Antibody contacts with a TetR family regulator

The target is a bacterial transcriptional regulator of the TetR family, from Pseudomonadota, and the sequence used may be just one domain of it. The binder is an antibody Fv, with a heavy and a light chain.

Target sequence: MEISDLLRHRIIKSRMAQRTEKADEAATDLWAQMAVQIISIVGEDGFNSLYARSVFLTQSAFPWLVAGLVSAQNDRQFLELKTSLEGQTPAEASAANSLLLITFTDILAALIGEQLTTNVLRSAWDIDAAGSLGEELINV

Starting antibody: VH: EVKLQESGPSLVKPSQTLSLTCSVTGDSISSGFWSWIRQFPGNRLEYMGFVDALGWTYYNPSLKSRISITRDTSKNQYYLDLNSVTTEDTAVYYCANSSLEYWGQGTTVTVSS VL: DIELTQSPATLSVTPGNSVSISCRASQSLQVSEEINLLFWYQQKSHESPRLLIKYNSELLSGIPSRFSGSGSGTDFTLSINSVETEDLAVYFCQQSFRHPLTFGGGTKLEIK

The site is mostly helical. One target helix presents Arg53, Phe56, Leu57, Gln59, Ser60 and Ala61, then runs into a loop bearing Phe62 and Pro63. A second helical stretch contributes Glu92, Ala95 and Leu99, and Lys13 is also within reach. Residues are numbered sequentially along each chain, without an antibody numbering scheme.

All structures and binding changes here come from computation, and none has been measured. Each mutant is compared with its parent, the best design up to that point.

1. Light I35L with light F97L is predicted to impair binding severely. In the parent, light Ile35 in CDR-L1 rests on target Ala95, while light Phe97 in CDR-L3 covers target Leu99 and Ile102. The mutant has no reliable pose. Both replacements stay hydrophobic, so shape may matter on this helix, although their effects cannot be separated.

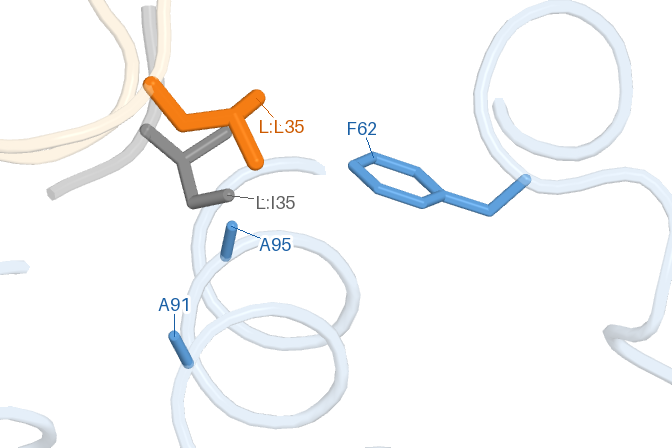
Light I35L is shown near target Phe62, Ala91 and Ala95, with the old side chain gray, the new one orange and target residues blue. Only one of the repeated predictions is pictured each time, with dashes for its possible hydrogen bonds; the text goes by what most predictions agree on, which may be fewer bonds.

2. Heavy S99G leaves predicted binding about the same. This CDR-H3 position only grazes target Pro63, whether it holds serine or glycine. The hydroxyl apparently contributes little here, and the parent is kept.

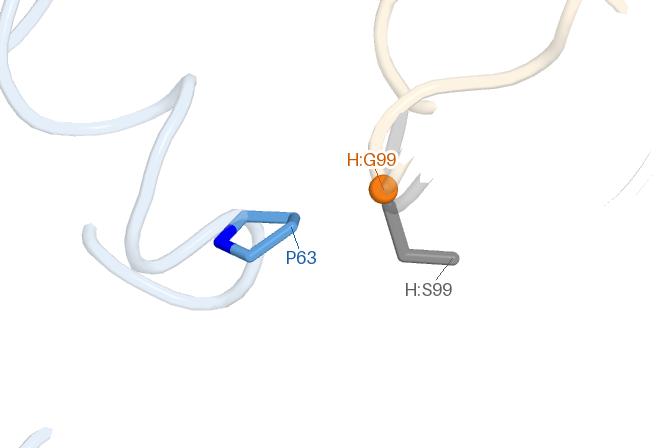
Heavy S99G is shown beside target Pro63.

3. Light Q30M with light L37F scores far below the parent. Both lie in CDR-L1, where light Gln30 hydrogen-bonds through its backbone to target Lys13 and light Leu37 fits against target Ala61, Phe62 and Leu99. No dependable pose emerges. A backbone bond could survive a new side chain, so crowding by the phenylalanine is plausible, but untested on its own.

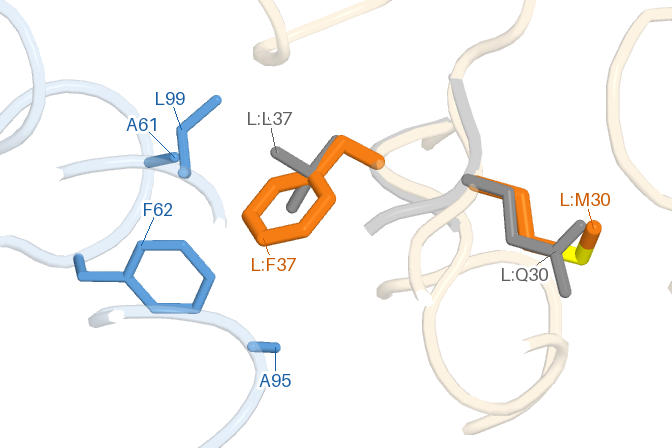
Light L37F and Q30M are laid onto the parent's pose, with target Ala61, Phe62, Ala95 and Leu99.

4. With heavy Y58V and light Q30I, predicted binding is much weaker. Heavy Tyr58 in CDR-H2 lies against target Phe56, whereas valine only brushes target Arg53 and Leu57. Light Ile30 keeps the backbone bond to target Lys13. Light Tyr55 gains a bond to the target's Ala61 backbone, but packing is lost from heavy Phe50, heavy Ser98 and light His99. Removing the ring without a substitute interaction may loosen the interface.

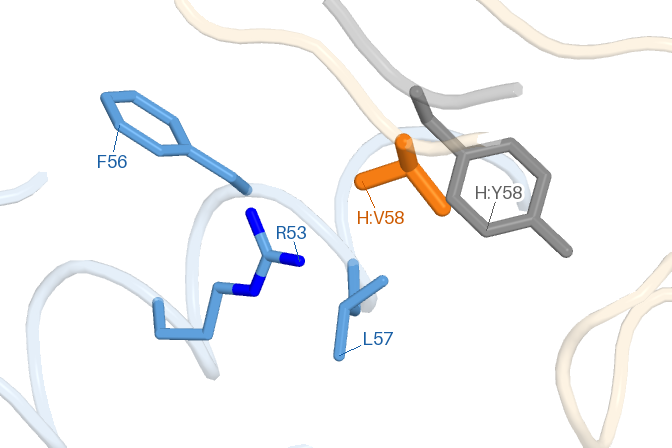
Heavy Y58V is shown with target Arg53, Phe56 and Leu57.

5. Light S32F is expected to reduce affinity sharply. The small light Ser32 in CDR-L1 sits against target Ala95, and with phenylalanine there the complex cannot be placed with confidence. The likely reason is that a loop so close to the helix has no room for a ring.

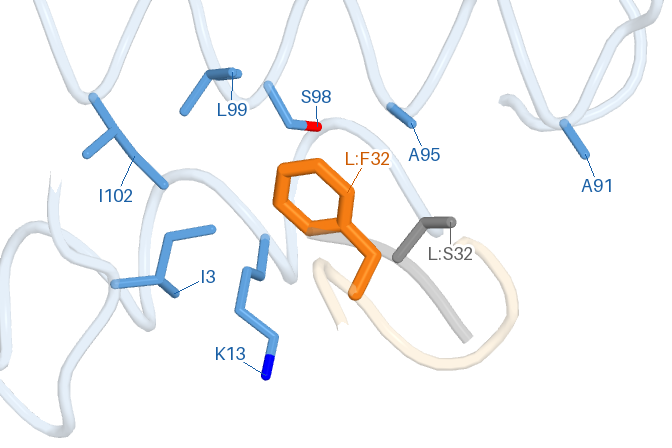
Light S32F is shown among target residues including Ala91, Ala95, Ser98 and Leu99.

6. Light V31F also scores far below the parent. Light Val31 makes hydrophobic contact with target Ala95 and Leu99, and the mutant again lacks a trustworthy pose. Phenylalanine offers more nonpolar surface, but that probably cannot help where valine already fills the space.

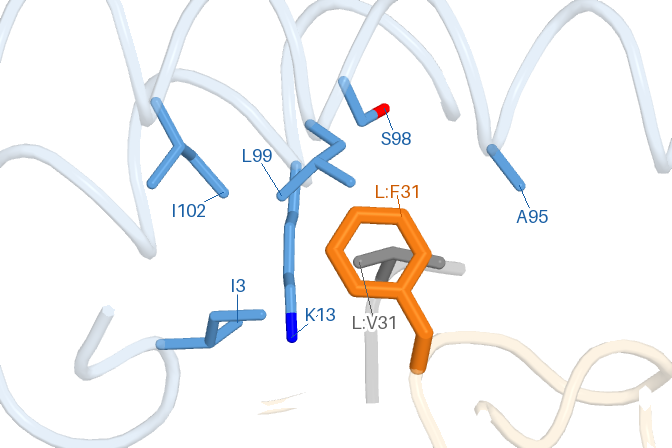
Light V31F is shown with target residues including Ala95, Ser98, Leu99 and Ile102.

7. Light S28H with light L101A is predicted to impair binding. In CDR-L1, light His28 packs against target Asp5, which the serine hardly reached. In CDR-L3, light Ala101 gives up the leucine's contact with target Ser60, and packing also disappears between light Ser96 and target Ala61 and between light His99 and target Ser60. A gain at the rim seems not to repay these central losses.

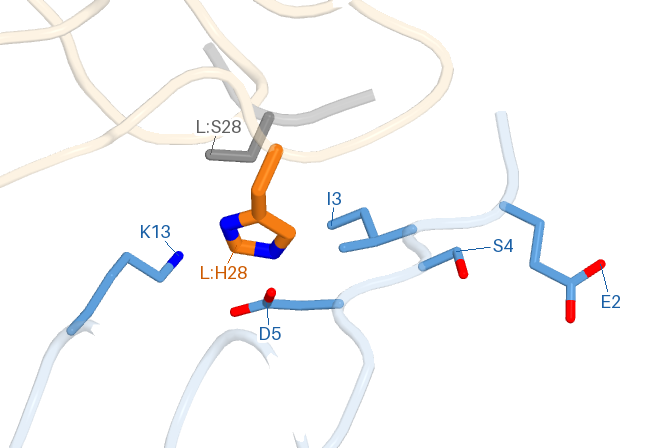
Light S28H is shown near target Ile3, Ser4, Asp5 and Lys13.

8. For light V31T with light H99V, predicted binding is far weaker. Threonine puts a hydroxyl where light Val31 meets the nonpolar target Ala95 and Leu99. Valine cannot reproduce the hydrogen bond to target Ser60 made by light His99, which also leans on target Leu57. Either mismatch could matter, and the mutant's pose is too uncertain to tell.

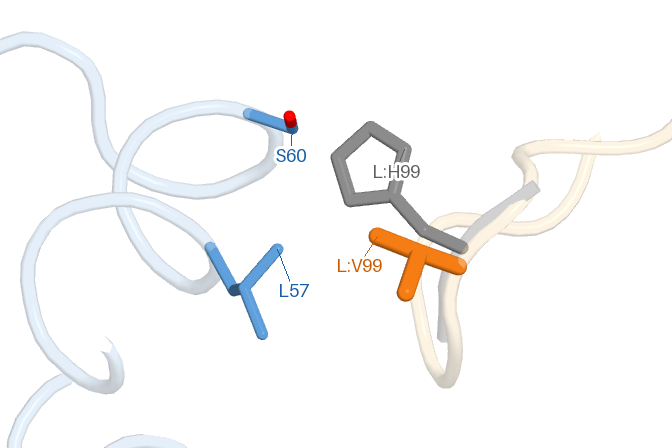
Light H99V is laid onto the parent's pose beside target Leu57 and Ser60.

9. Heavy F33Y with heavy Y58D is expected to enhance affinity. Heavy Phe33 in CDR-H1 touches target Gln59, Ser60 and Pro63, while tyrosine packs against target Phe56 and Ser60 and hydrogen-bonds to the latter. Heavy Asp58 trades the old contact with target Phe56 for a salt bridge to target Arg53. Light His99 loses its packing on target Ser60. Both new side chains find complementary polar partners, so either may explain the gain. This mutant becomes the parent.

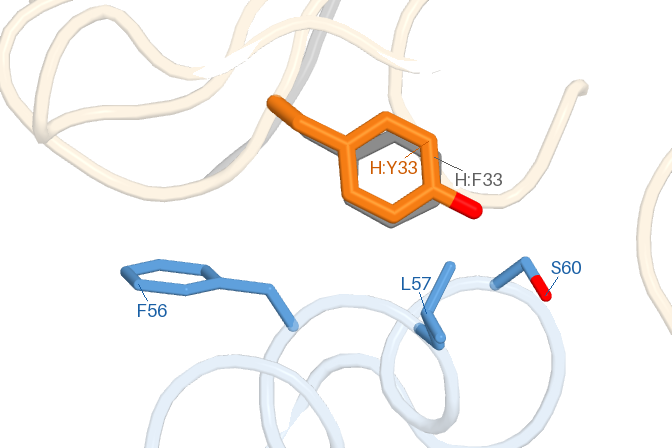
Heavy F33Y is shown with target Phe56, Leu57 and Ser60, the old binder laid onto the new pose.

10. Heavy Y33W scores below the new parent. Tryptophan packs against target Phe56, Gln59 and Ser60, but the tyrosine's hydrogen bond to that serine is gone. Extra aromatic surface appears to be a poor exchange for a well-placed polar group.

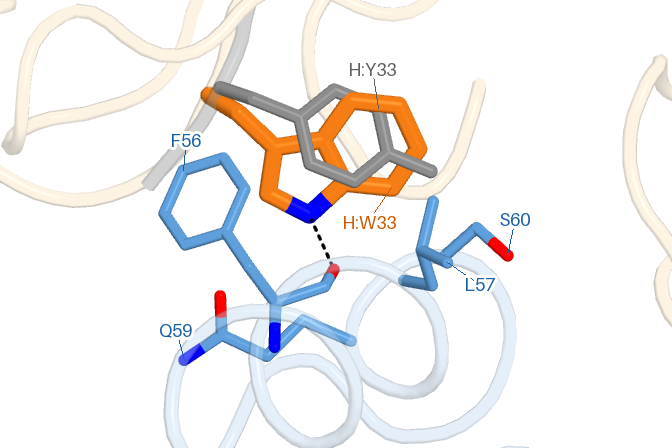
Heavy Y33W is shown with target Phe56, Leu57, Gln59 and Ser60.

11. Heavy G32V is predicted to improve binding, and is carried forward. Heavy Gly32 in CDR-H1 just skims target Phe56 and Gln59, and valine makes no consistent target contact in this mutant. The contacts do not explain the gain, though replacing a flexible glycine might steady the loop.

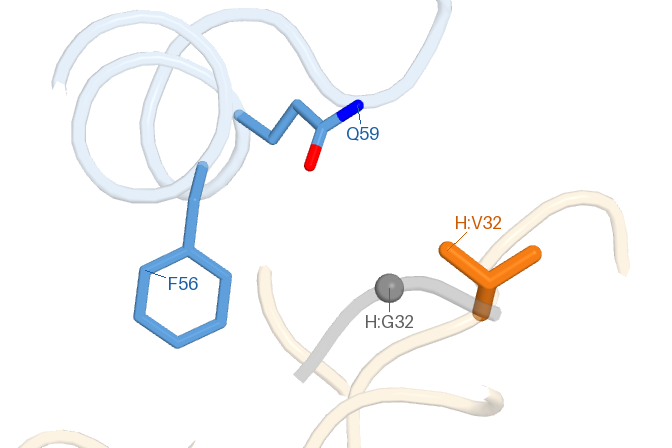
Heavy G32V is shown near target Phe56 and Gln59.

12. Heavy D58T with light S96L is expected to reduce affinity greatly. Threonine loses the salt bridge to target Arg53 and most of the contact with target Leu57. In CDR-L3, light Leu96 presses on target Ser60 as well as Ala61, which the serine already touched. The pose shifts, and light His99 loses its bond to the target's Leu57 backbone. Lost charge pairing and added bulk may both contribute.

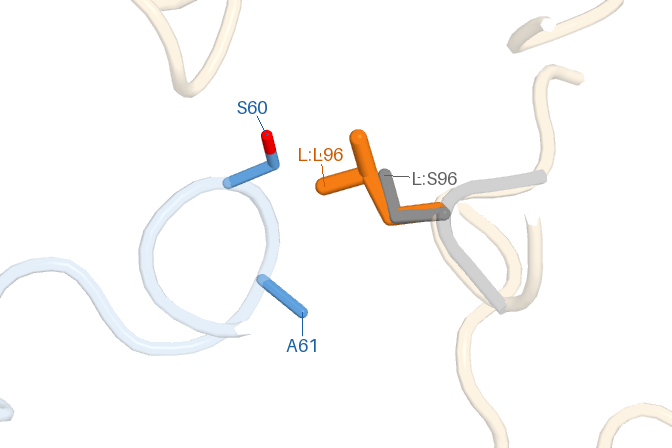
Light S96L is shown against target Ser60 and Ala61.

13. With heavy T57A and heavy S98P, predicted binding is stronger. Heavy Ala57 in CDR-H2 lacks the backbone bond that threonine made to target Arg53. In CDR-H3, however, heavy Pro98 packs against target Gln59 and hydrogen-bonds through its backbone to target Ser60, where serine made only glancing contacts. Heavy Tyr33 gains bonds to target Ser60 and the Phe56 backbone, and heavy Ala53 settles against that phenylalanine. Proline may hold the loop in a useful shape, but neither replacement is tested alone. Both pass into the parent.

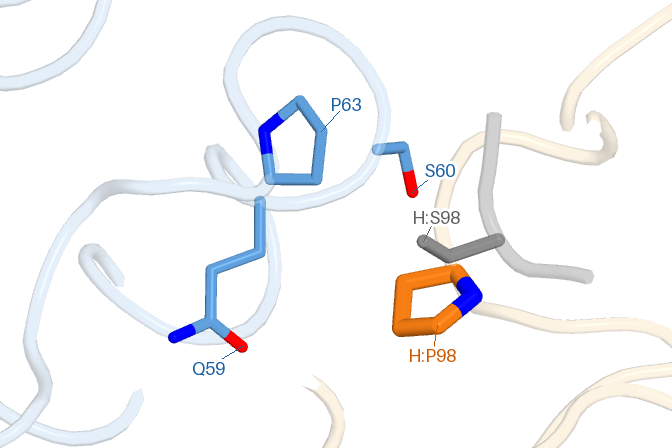
Heavy S98P is shown with target Gln59, Ser60 and Pro63.

14. Heavy F50K with light L101E scores below this parent. Heavy Phe50 in CDR-H2 packs on target Leu57, whereas lysine lies along target Phe56 and bonds to its backbone and to target Ser60. Light Glu101 also bonds to that serine, which leucine simply touched. Despite added packing from heavy Asp58 and light Phe97, heavy Tyr33 loses its bond to target Ser60, and heavy Ala53 and Leu54 leave target Phe56. Burying charged groups may cost more than their hydrogen bonds return.

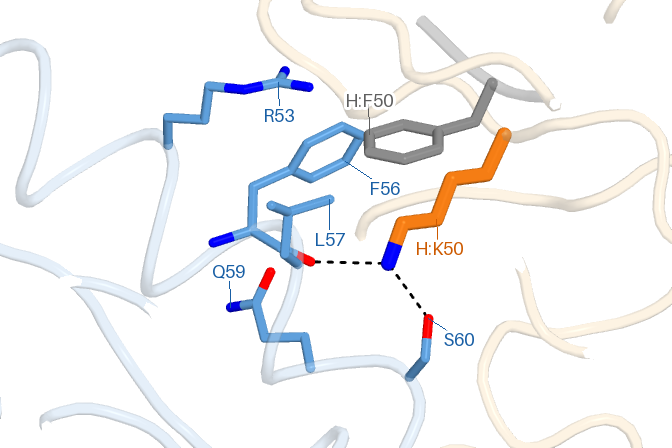
Heavy F50K is shown with target Arg53, Phe56, Leu57 and Ser60.

15. Heavy S99G with light S96D is predicted to impair binding. Heavy Gly99 loses the contact that serine now makes with target Pro63. Light Asp96 adds hydrogen bonds to target Ser60 and the Ala61 backbone. Heavy Tyr33 and Pro98 pick up packing on target Ser60 and Pro63 respectively, but heavy Tyr33 and Ala53 come away from target Phe56. Heavy S99G alone was neutral, which casts suspicion on the aspartate's charge, although that test used an earlier parent.

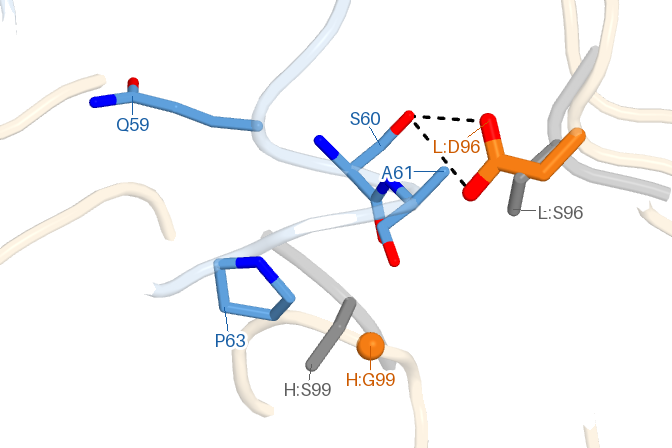
Light S96D and heavy S99G are shown with target Gln59, Ser60, Ala61 and Pro63.

16. Heavy A53Y makes little difference to predicted affinity, so the parent stands. Alanine and tyrosine at this CDR-H2 position both pack against target Phe56. There seems to be room for the ring, but it finds no new partner.

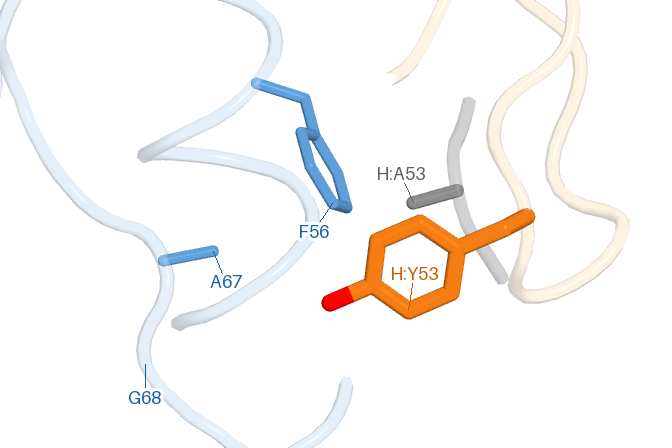
Heavy A53Y is shown near target Phe56, Ala67 and Gly68.

17. Heavy Y33H with light S96G scores about level with the parent and is not adopted. Histidine keeps the bond to the target's Phe56 backbone, loses the one to target Ser60, and packs on target Gln59 instead of Phe56. Light Gly96 largely withdraws from target Ser60 and Ala61. Heavy Phe50 gains contact with target Phe56, perhaps offsetting these losses.

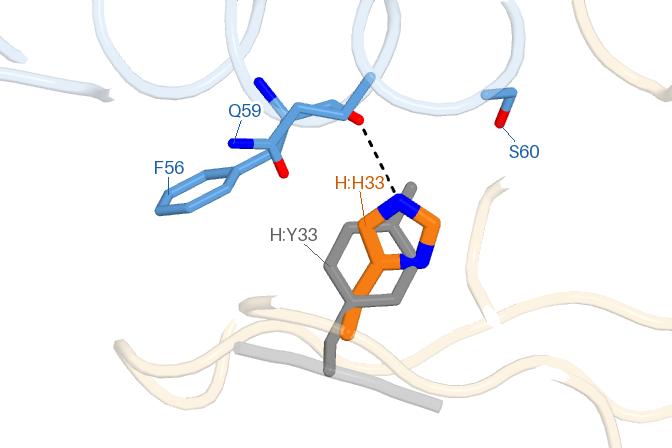
Heavy Y33H is shown with target Phe56, Gln59 and Ser60.

The best design overall is mutant 13, which carries heavy G32V, F33Y, T57A, Y58D and S98P with the original light chain. Its predicted binding is far stronger than that of the starting antibody, and its interface is modelled with confidence.

Final antibody: VH: EVKLQESGPSLVKPSQTLSLTCSVTGDSISSVYWSWIRQFPGNRLEYMGFVDALGWADYNPSLKSRISITRDTSKNQYYLDLNSVTTEDTAVYYCANPSLEYWGQGTTVTVSS VL: DIELTQSPATLSVTPGNSVSISCRASQSLQVSEEINLLFWYQQKSHESPRLLIKYNSELLSGIPSRFSGSGSGTDFTLSINSVETEDLAVYFCQQSFRHPLTFGGGTKLEIK

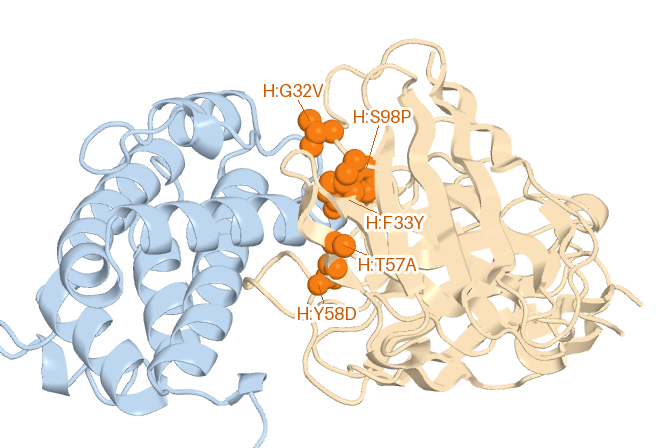
The final complex has the target in pale blue and the binder in pale orange, with side chains that differ from the start as orange spheres.

Against this target, the predictions favor a heavy chain that surrounds target Phe56, as heavy Val32, Tyr33, Asp52, Ala53 and Leu54 do in the final model. Heavy position 33 suits a ring that can hydrogen-bond, with tyrosine preferred to tryptophan. They also favor aspartate at heavy 58 opposite target Arg53, phenylalanine at heavy 50 on target Leu57, and proline at heavy 98 beside target Gln59 and Ser60, though each is judged only alongside another replacement.

On the light chain, they favor compact residues at 31 and 32 against target Ala95, the original aliphatic residues at 35 and 37, and a small uncharged residue at 96. Light Tyr55 bonds to target Glu92, while light His99 and Leu101 supply a hydrogen bond and packing at target Ser60. The changes to avoid, by these predictions, are bulky rings where CDR-L1 meets the helix, new charges crowded around target Ser60, and extra hydrogen bonds that come at the expense of packing on target Phe56.